User: The target is a PIN family toxin component of a Thiothrix toxin-antitoxin system: MKVIIDCNILVSSGLKSRVCNAVLRYALRETQVVFSIAILSEYRDVLTRKKFVAQQENMQKILFAVYSGGTLVAHVPESNVLSPDPKDQPYIDLALATQADYLVTGNIQDFPNSPYGVTQAIKPARFLDLLGIVA

The starting design is a 79-residue minibinder: NEKEKEEDKLRKMAKEFQDAFFEFFKELEKFAEKADSKNTVYNAKDPEFRKLFDKFFSKYSKERKEYFKMVREYVKKNQ

Folding the sequences together gives this model.
Amino acid sequence: MKVIIDCNILVSSGLKSRVCNAVLRYALRETQVVFSIAILSEYRDVLTRKKFVAQQENMQKILFAVYSGGTLVAHVPESNVLSPDPKDQPYIDLALATQADYLVTGNIQDFPNSPYGVTQAIKPARFLDLLGIVA
Amino acid sequence: NEKEKEEDKLRKMAKEFQDAFFEFFKELEKFAEKADSKNTVYNAKDPEFRKLFDKFFSKYSKERKEYFKMVREYVKKNQ
């Protein structure tokens, strides 16, 4: 199983969401989490923001876990499937390039044309329910 | 005030760690640009990819522990 993780899942986990913590733990241990340079850059830029200074230990633990536990796809071509929001384009491009099974996101409305190829956008609680995982 | 001074110190340390991640990303981007079409997927099992990550982690291990200790103490005092 290949899984793409939206940055908002990492943020929610850093803010101590039980559901998002369970998603990250399962995905990194039991699936192949995939990312591109563009997605990793977003993770870094968002999780290290000044407004998260009080949660920085947790944010950095999450970045470390994702960087070390996941799989980098070095070359991700731009697809002809355009996102309504340019910030979401790297996720769509990665989904089409990797044939990931899921794109786990807190905001499935940001991916209105799901599925992208075989990649299904899915909320974190729904992802856990599908897999029979207790948060 | 003391709370404001403590927050400024934490912001300075957070910026130092952000700069360290930025330098790591420069190396990671160079690594990805040199990847050929046959070897486009990398994880911790790849020795060269792991070396980039280990270099970053080991360089900041001591400073990271001290920073996180300060953050935990600040959060405890203010929550």
């Amino acid at each position: 199983m290949k899984v793409i993780i939206d940055c908002n899942i990492l943020v929610s986990s850093g803010l101590k969401s039980r559901v998002c913590n369970a998603v990250l733990r399962y995905a990194l241990r039991e699936t192949q989490v995939v990312f591109s340079i563009a997605i990793l850059s977003e993770y870094r830029d968002v999780l290290t923001r000044k407004k998260f200074v009080a949660q920085q230990e947790n944010m950095q633990k999450i970045l470390f876990a994702v960087y070390s536990g996941g799989t980098l796809v070095a070359h991700v071509p731009e697809s002809n499937v355009l996102s309504p929001d340019p910030k979401d384009q790297p996720y769509i491009d990665l989904a089409l390039a990797t044939q990931a099974d899921y794109l786990v996101t807190g905001n499935i409305q940001d991916f209105p044309n799901s599925p992208y190829g075989v990649t299904q956008a899915i909320k974190p609680a729904r992802f856990l329910d599908l897999l029979g995982i207790v948060a | 005030n003391e709370k404001e001074k403590e927050e400024d110190k934490l912001r300075k340390m957070a910026k130092e760690f952000q700069d360290a991640f930025f330098e790591f990303f420069k190396e990671l981007e160079k690594f990805a640009e040199k990847a050929d079409s046959k070897n486009t997927v990398y994880n911790a099992k790849d020795p060269e990819f792991r070396k980039l990550f280990d270099k970053f982690f080991s360089k900041y291990s001591k400073e990271r522990k001290e920073y996180f200790k300060m953050v935990r103490e600040y959060v405890k005092k203010n929550q």

How does it sit?

Reply: Its first helix lies along target Ile37, Arg44, Thr48 and Tyr67, a loop pairs with the backbone of target Leu72 and Ala74, and its second helix covers target Glu57, Phe64 and Ser68. All structures and outcomes here are computed predictions, untested by experiment.

User: How does a binder with phenylalanine in place of Gln18 and glutamine in place of Phe21 compare in affinity?

Reply: Gln18 hydrogen-bonds to target Thr48; Phe21 rests against target Arg44, Thr48, Gln60 and Leu63. The variant is predicted to outperform the start and becomes the best design so far, the base for further replacements. Phe18 makes only light contact, while Gln21 hydrogen-bonds to target Gln60, perhaps suiting these polar surroundings.

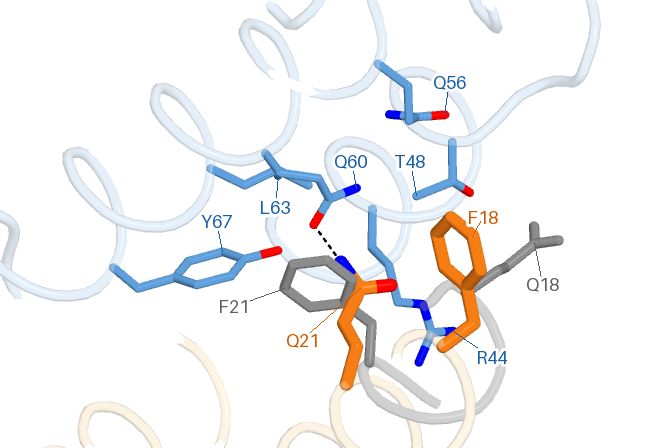
Phe18 and Gln21 near target Arg44, Thr48 and Gln60, with old side chains gray, new ones orange and target residues blue. Here and below, any dashes link polar atoms that lie close in one sampled model; the description keeps to bonds found in a majority of the models.

User: Tell me what glutamate in place of Gln21, arginine in place of Glu29 and glycine in place of Asn43 do to affinity.

Reply: Gln21 meets target Arg44 and Gln60, Glu29 target Ile37, and Asn43 target Thr71. The replacements lower predicted affinity. Glu21 forms a salt bridge with target Arg44 and Arg29 hydrogen-bonds to target Ser41, apparently too little to offset lost or loosened contacts with target Gln60, Ile37 and Thr71.

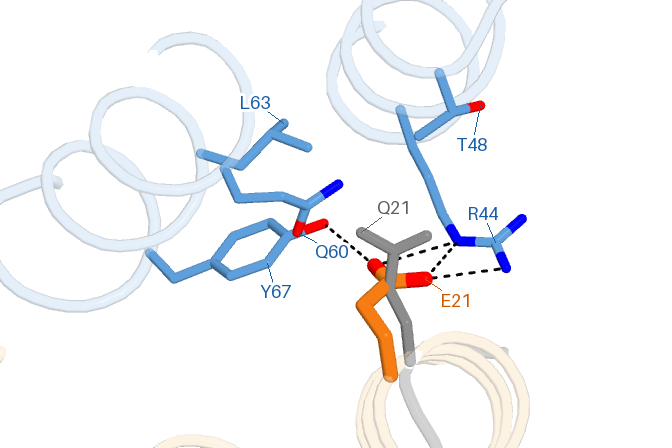
Glutamate in place of Gln21, near target Arg44, Gln60 and Tyr67.

User: What are tyrosine in place of Phe68 and proline in place of Arg72 likely to do to binding?

Reply: Phe68 lies against target Gln56, Glu57 and Gln60; Arg72 forms a salt bridge with that glutamate. Binding is expected to diminish. Neither new residue holds a contact, and proline may distort the helix.

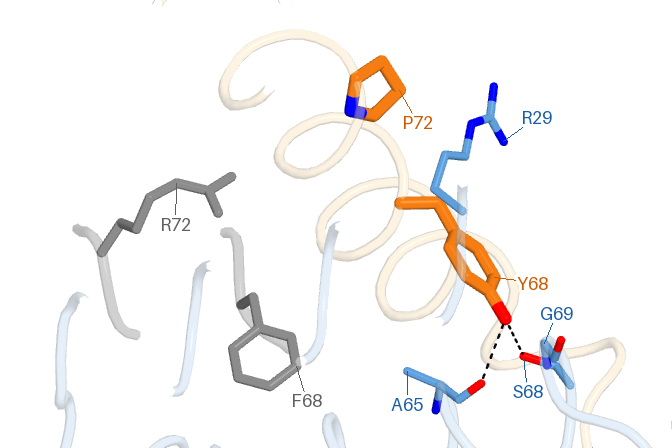
The Tyr68 and Pro72 replacements, with the old binder overlaid on the new pose and target Arg29, Ala65 and Ser68 drawn.

User: How would proline in place of Thr40 and lysine in place of Phe57 change engagement?

Reply: Thr40 shares a backbone hydrogen bond with target Ala74; Phe57 touches target Phe64. Modelled engagement strengthens, and both replacements are kept. Those contacts persist, while Gln21 gains a hydrogen bond to target Tyr67 and Asn43 one to target Thr71. Proline may steady the loop.

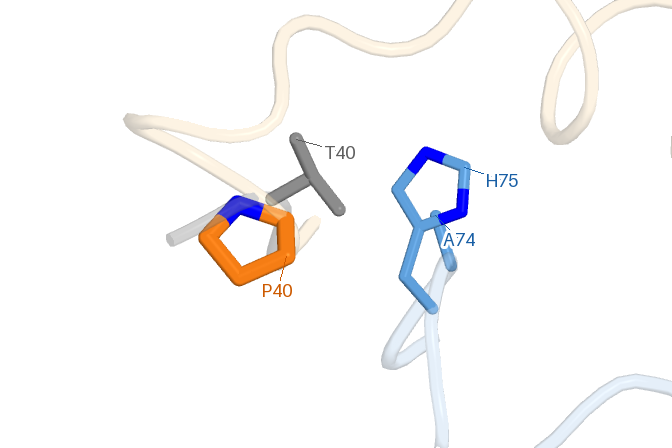
Proline in place of Thr40, beside target Ala74 and His75.

User: Would alanine in place of Phe17 and lysine in place of Phe25 make binding weaker or stronger?

Reply: Phe17 touches target Gln60; Phe25 covers target Leu40, Ser41, Arg44 and Tyr67. Far weaker, by prediction. No reliable pose emerges, possibly because lysine brings positive charge into a partly hydrophobic patch beside an arginine.

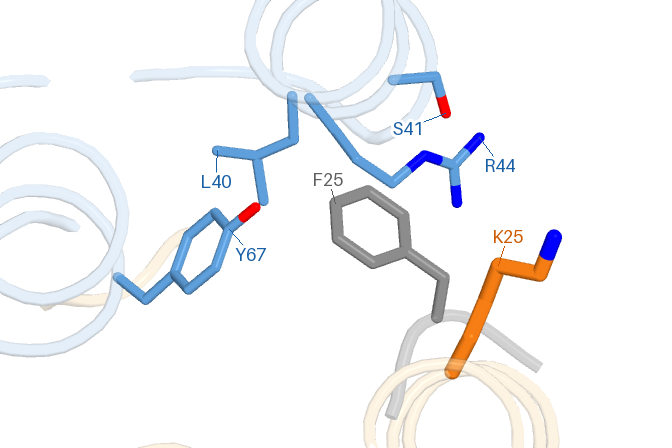
Lysine in place of Phe25, overlaid on the earlier pose near target Leu40, Arg44 and Tyr67.

User: How does a variant with glutamine in place of Phe17, methionine in place of Gln21 and tyrosine in place of Phe24 compare?

Reply: Phe17 touches target Gln60, Phe24 touches target Tyr67, and Gln21 hydrogen-bonds to both. Predicted affinity falls far short of the best design so far. The binder shifts, Gln17 and Tyr24 contribute little contact, and Met21 meets target Phe64 and Tyr67 without those hydrogen bonds, which may have helped position the helix.

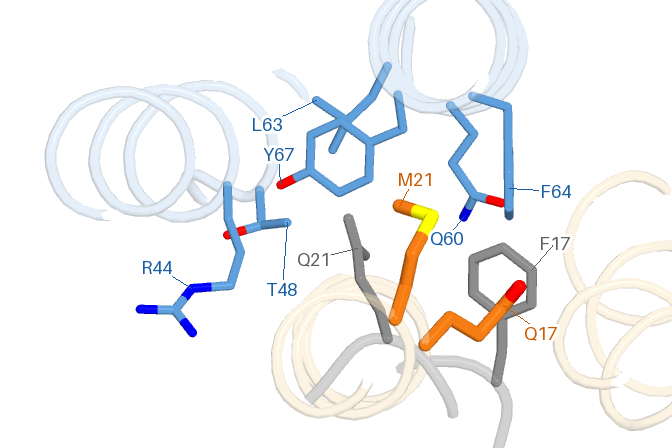
The Met21 and Gln17 replacements near target Gln60, Phe64 and Tyr67.

User: Tell me what glutamine in place of Phe22 and isoleucine in place of Lys57 do to affinity.

Reply: Phe22 has no lasting contact; Lys57 touches target Phe64. Computed affinity drops. Ile57 keeps that contact and Gln22 grazes target Arg44. Asn43 loses its hydrogen bond, but the local contacts offer no clear explanation.

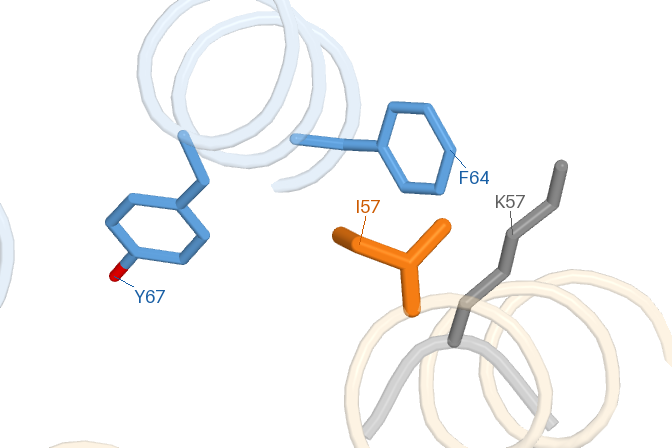
Isoleucine in place of Lys57, near target Phe64 and Tyr67.

User: What are leucine in place of Phe18 and isoleucine in place of Phe56 likely to do?

Reply: Phe18 now rests on target Thr48, Gln56 and Gln60, and Phe56 on target Phe64 and Tyr67. Binding is expected to diminish sharply. Leu18 reaches only target Thr48 and Ile56 loses contact, suggesting that these smaller side chains cannot span the gaps.

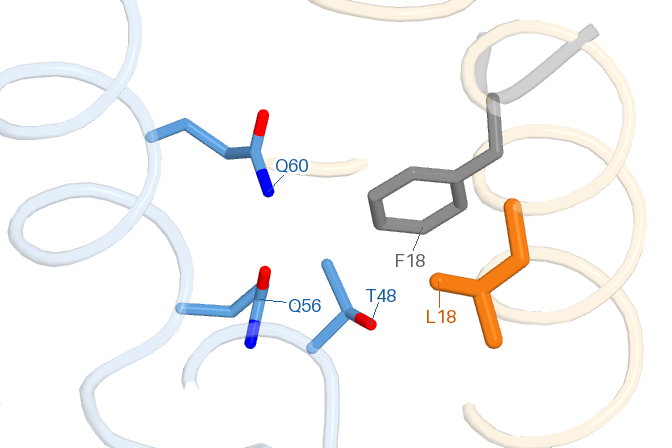
Leucine in place of Phe18, near target Thr48, Gln56 and Gln60.

User: How would leucine in place of Phe49 and serine in place of Val71 change engagement?

Reply: Phe49 brushes target Tyr67 and Leu72; Val71 has no regular target partner. Predicted engagement weakens. Neither new residue holds the target, and contacts slip elsewhere, so the originals may support the binder's own packing.

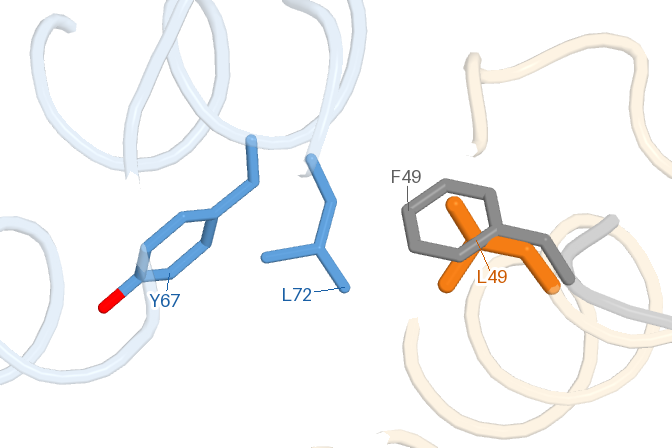
Leucine in place of Phe49, near target Tyr67 and Leu72.

User: Would tryptophan in place of Phe17 and tyrosine in place of Phe18 make binding weaker or stronger?

Reply: Both originals touch target Gln60, and Phe18 also target Thr48 and Gln56. Weaker, the prediction says. Trp17 adds target Gln56, but Tyr18 only skims target Asp45 and Thr48, so an aromatic ring alone seems insufficient.

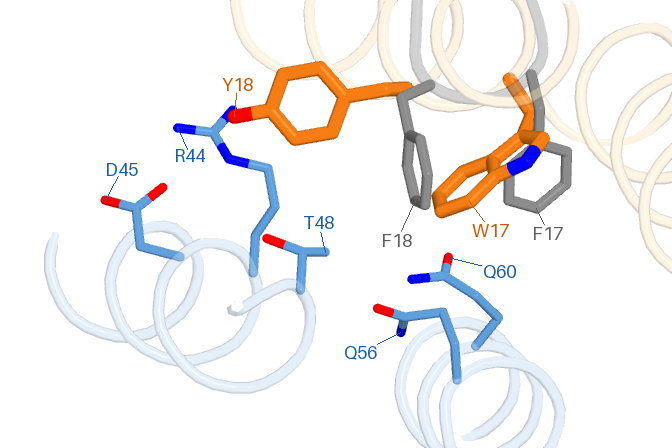
The Trp17 and Tyr18 replacements near target Asp45, Thr48, Gln56 and Gln60.

User: How does a variant with lysine in place of Phe25 and leucine in place of Phe68 compare?

Reply: Phe25 covers the patch around target Leu40, and Phe68 that around target Glu57. Its predicted affinity falls far short. As in the earlier trial with Lys25, there is no dependable pose, consistent with charge being unwelcome there, though neither trial isolates it.

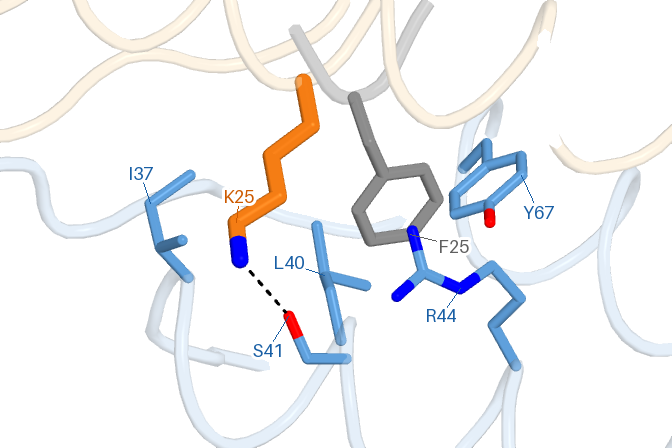
Lysine in place of Phe25, near target Ile37, Leu40 and Arg44.

User: Tell me what leucine in place of Phe22 and tyrosine in place of Phe53 do to affinity.

Reply: Phe22 lacks a steady partner; Phe53 nestles against target Phe64, Tyr67 and Ser68. They lower modelled affinity. Leu22 grazes target Arg44, while Tyr53 and Gln21 both lose target Tyr67. The added hydroxyl may fit poorly.

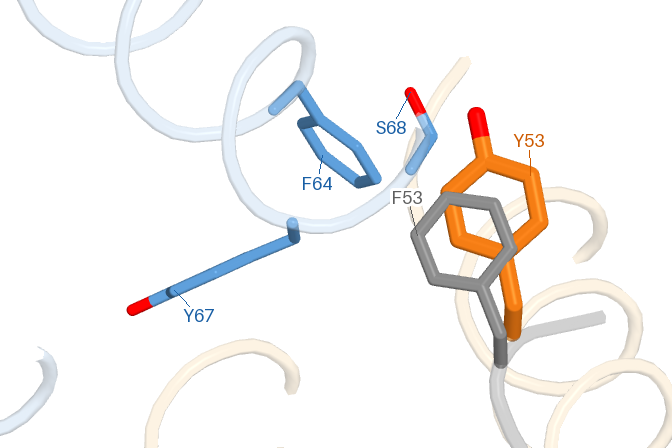
Tyrosine in place of Phe53, near target Phe64, Tyr67 and Ser68.

User: What are histidine in place of Phe17, glutamate in place of Phe53 and glutamine in place of Phe68 likely to do?

Reply: These rings line the target helix from Gln56 to Ser68. Binding is expected to diminish greatly. No trustworthy pose remains, plausibly because so much hydrophobic surface turns polar at once.

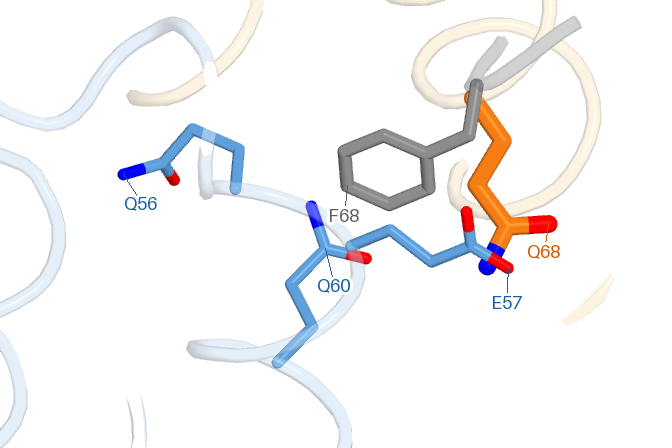
Glutamine in place of Phe68, near target Gln56, Glu57 and Gln60.

User: How would histidine in place of Phe18 and tryptophan in place of Gln21 change engagement?

Reply: Phe18 meets target Thr48, Gln56 and Gln60; Gln21 meets target Arg44, Gln60 and Tyr67. Computed engagement weakens greatly. His18 keeps only target Thr48. Trp21 touches more residues, including target Leu63 and Phe64, but may crowd its neighbours: binder Phe56 loses target Tyr67, and binder Tyr60 its hydrogen bond to target Gln60.

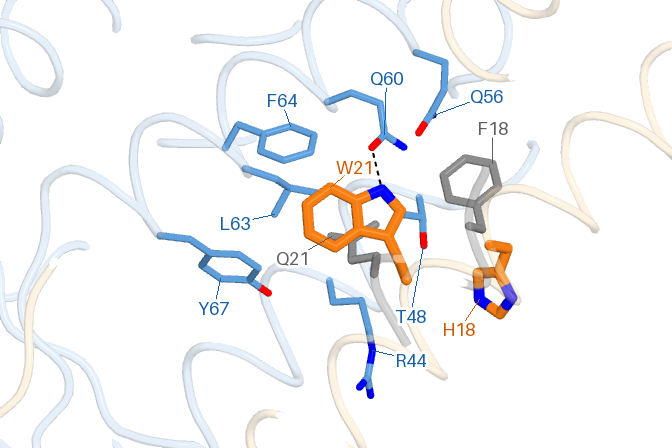
The His18 and Trp21 replacements near target Thr48, Gln60, Phe64 and Tyr67.

User: Would alanine in place of Phe24 and isoleucine in place of Phe53 make binding weaker or stronger?

Reply: Both rings touch target Tyr67, and Phe53 also target Phe64 and Ser68. Much weaker, as modelled. Ala24 loses contact and Ile53 misses target Phe64, probably leaving the target's aromatic pair poorly covered.

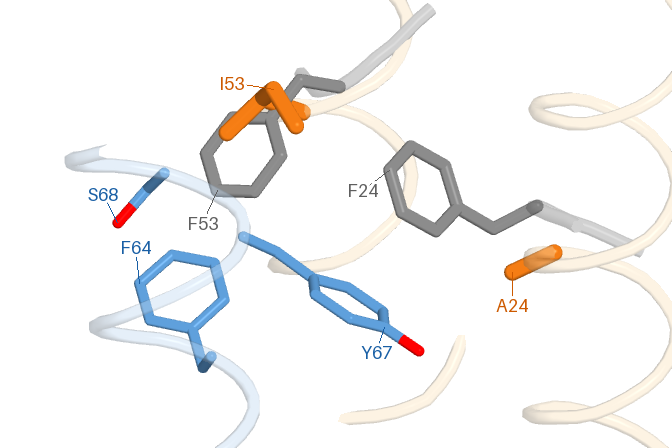
The Ala24 and Ile53 replacements near target Phe64, Tyr67 and Ser68.

User: How does a variant with asparagine in place of both Phe17 and Phe18 compare?

Reply: Together the rings cover target Thr48, Gln56 and Gln60. It is predicted to fall far short of the best design so far. The asparagines hardly reach that surface, presumably being too short and polar.

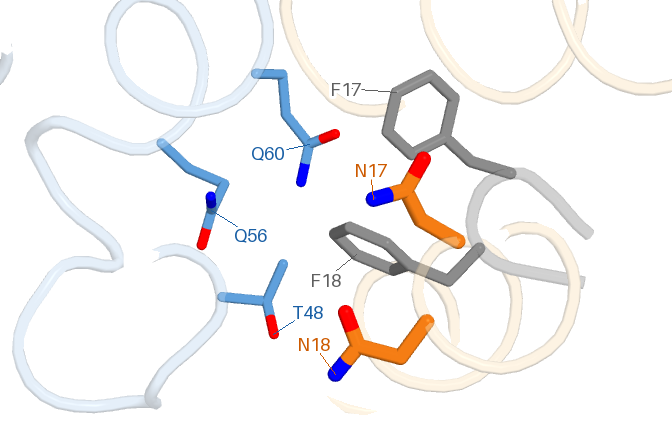
The Asn17 and Asn18 replacements near target Thr48, Gln56 and Gln60.

User: Tell me what leucine in place of Phe25 and valine in place of Ala44 do to affinity.

Reply: Phe25 covers target Leu40, Ser41, Arg44 and Tyr67; binder Ala44 grazes target Ser68. They raise predicted affinity, and both carry forward. Leu25 keeps all those partners but the serine, suggesting that a hydrophobic side chain suffices without a ring. Val44 settles against target Ser68, perhaps filling a gap.

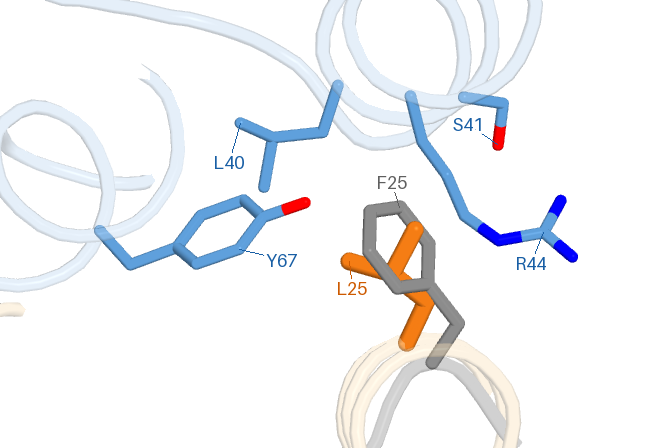
Leucine in place of Phe25, near target Leu40, Arg44 and Tyr67.

User: What are serine in place of Asn1, alanine in place of Asp36 and leucine in place of Phe53 likely to do?

Reply: Asn1 holds no contact, Asp36 brushes target His75, and Phe53 meets target Phe64, Tyr67 and Ser68. Expected binding diminishes sharply. Ser1 stays free, Ala36 skims target Ala74 and His75, and Leu53 retains only target Tyr67. The lost ring is the likeliest cause.

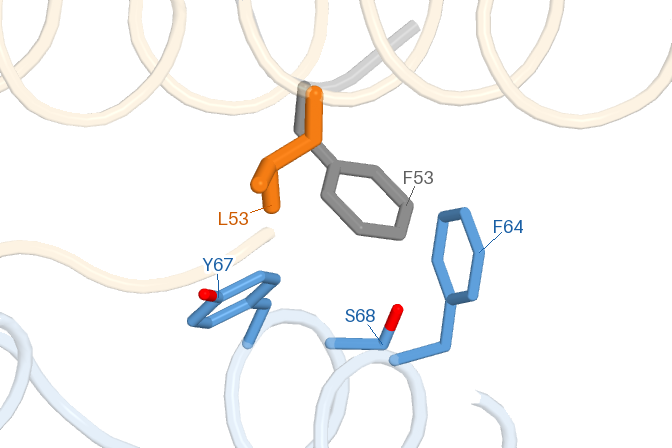
Leucine in place of Phe53, near target Phe64, Tyr67 and Ser68.

User: How would serine in place of Phe22, alanine in place of Asp36 and proline in place of Glu63 change engagement?

Reply: Phe22 grazes target Arg44, Asp36 grazes target His75, and Glu63 has no stable contact. Predicted engagement strengthens, and all three stay. Ser22 hydrogen-bonds to target Arg44, Ala36 rests on target Ala74 and His75, and Pro63 remains off the target. Binder Tyr60 gains hydrogen bonds to target Gln60, though some other contacts slip. The smaller side chains may fit more closely, but no replacement can be credited alone.

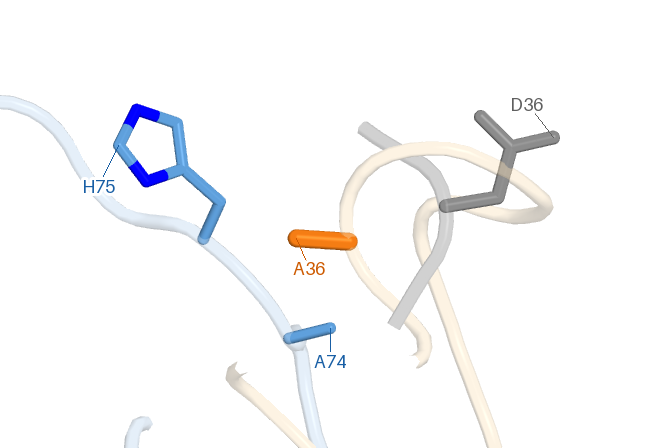
Alanine in place of Asp36, beside target Ala74 and His75.

User: Which design is best overall, and what does this target want?

Reply: That variant, predicted to bind far better than the start: NEKEKEEDKLRKMAKEFFDAQSEFLKELEKFAEKAASKNPVYNVKDPEFRKLFDKFKSKYSKPRKEYFKMVREYVKKNQ

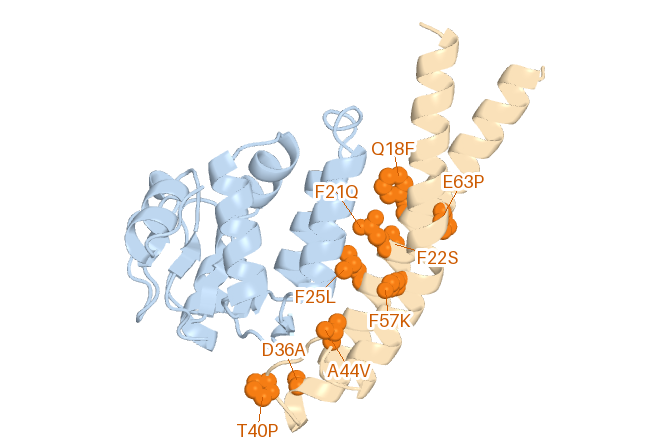
The final complex, with the target pale blue, the binder pale orange and side chains that differ from the start as orange spheres.

Because replacements come in groups, preferences at single positions are inferences. The predictions favor phenylalanine at binder positions 24, 53 and 56, around target Phe64 and Tyr67, and at 17, 18 and 68, around target Thr48, Gln56 and Gln60. Binder position 25 suits a hydrophobic side chain such as leucine.

For polar contacts, they favor Gln21 bridging target Gln60 and Tyr67, Ser22 meeting target Arg44, Tyr60 bonding to target Gln60, and Arg72 pairing with target Glu57. The favored binder loop pairs with the target backbone through Pro40 and Tyr42, with Ala36, Asn43 and Val44 adding contacts nearby.

On the binder, the predictions argue against lysine at 25, proline at 72, methionine, glutamate or tryptophan at 21, and trading those six phenylalanines for smaller, more polar or even other aromatic side chains.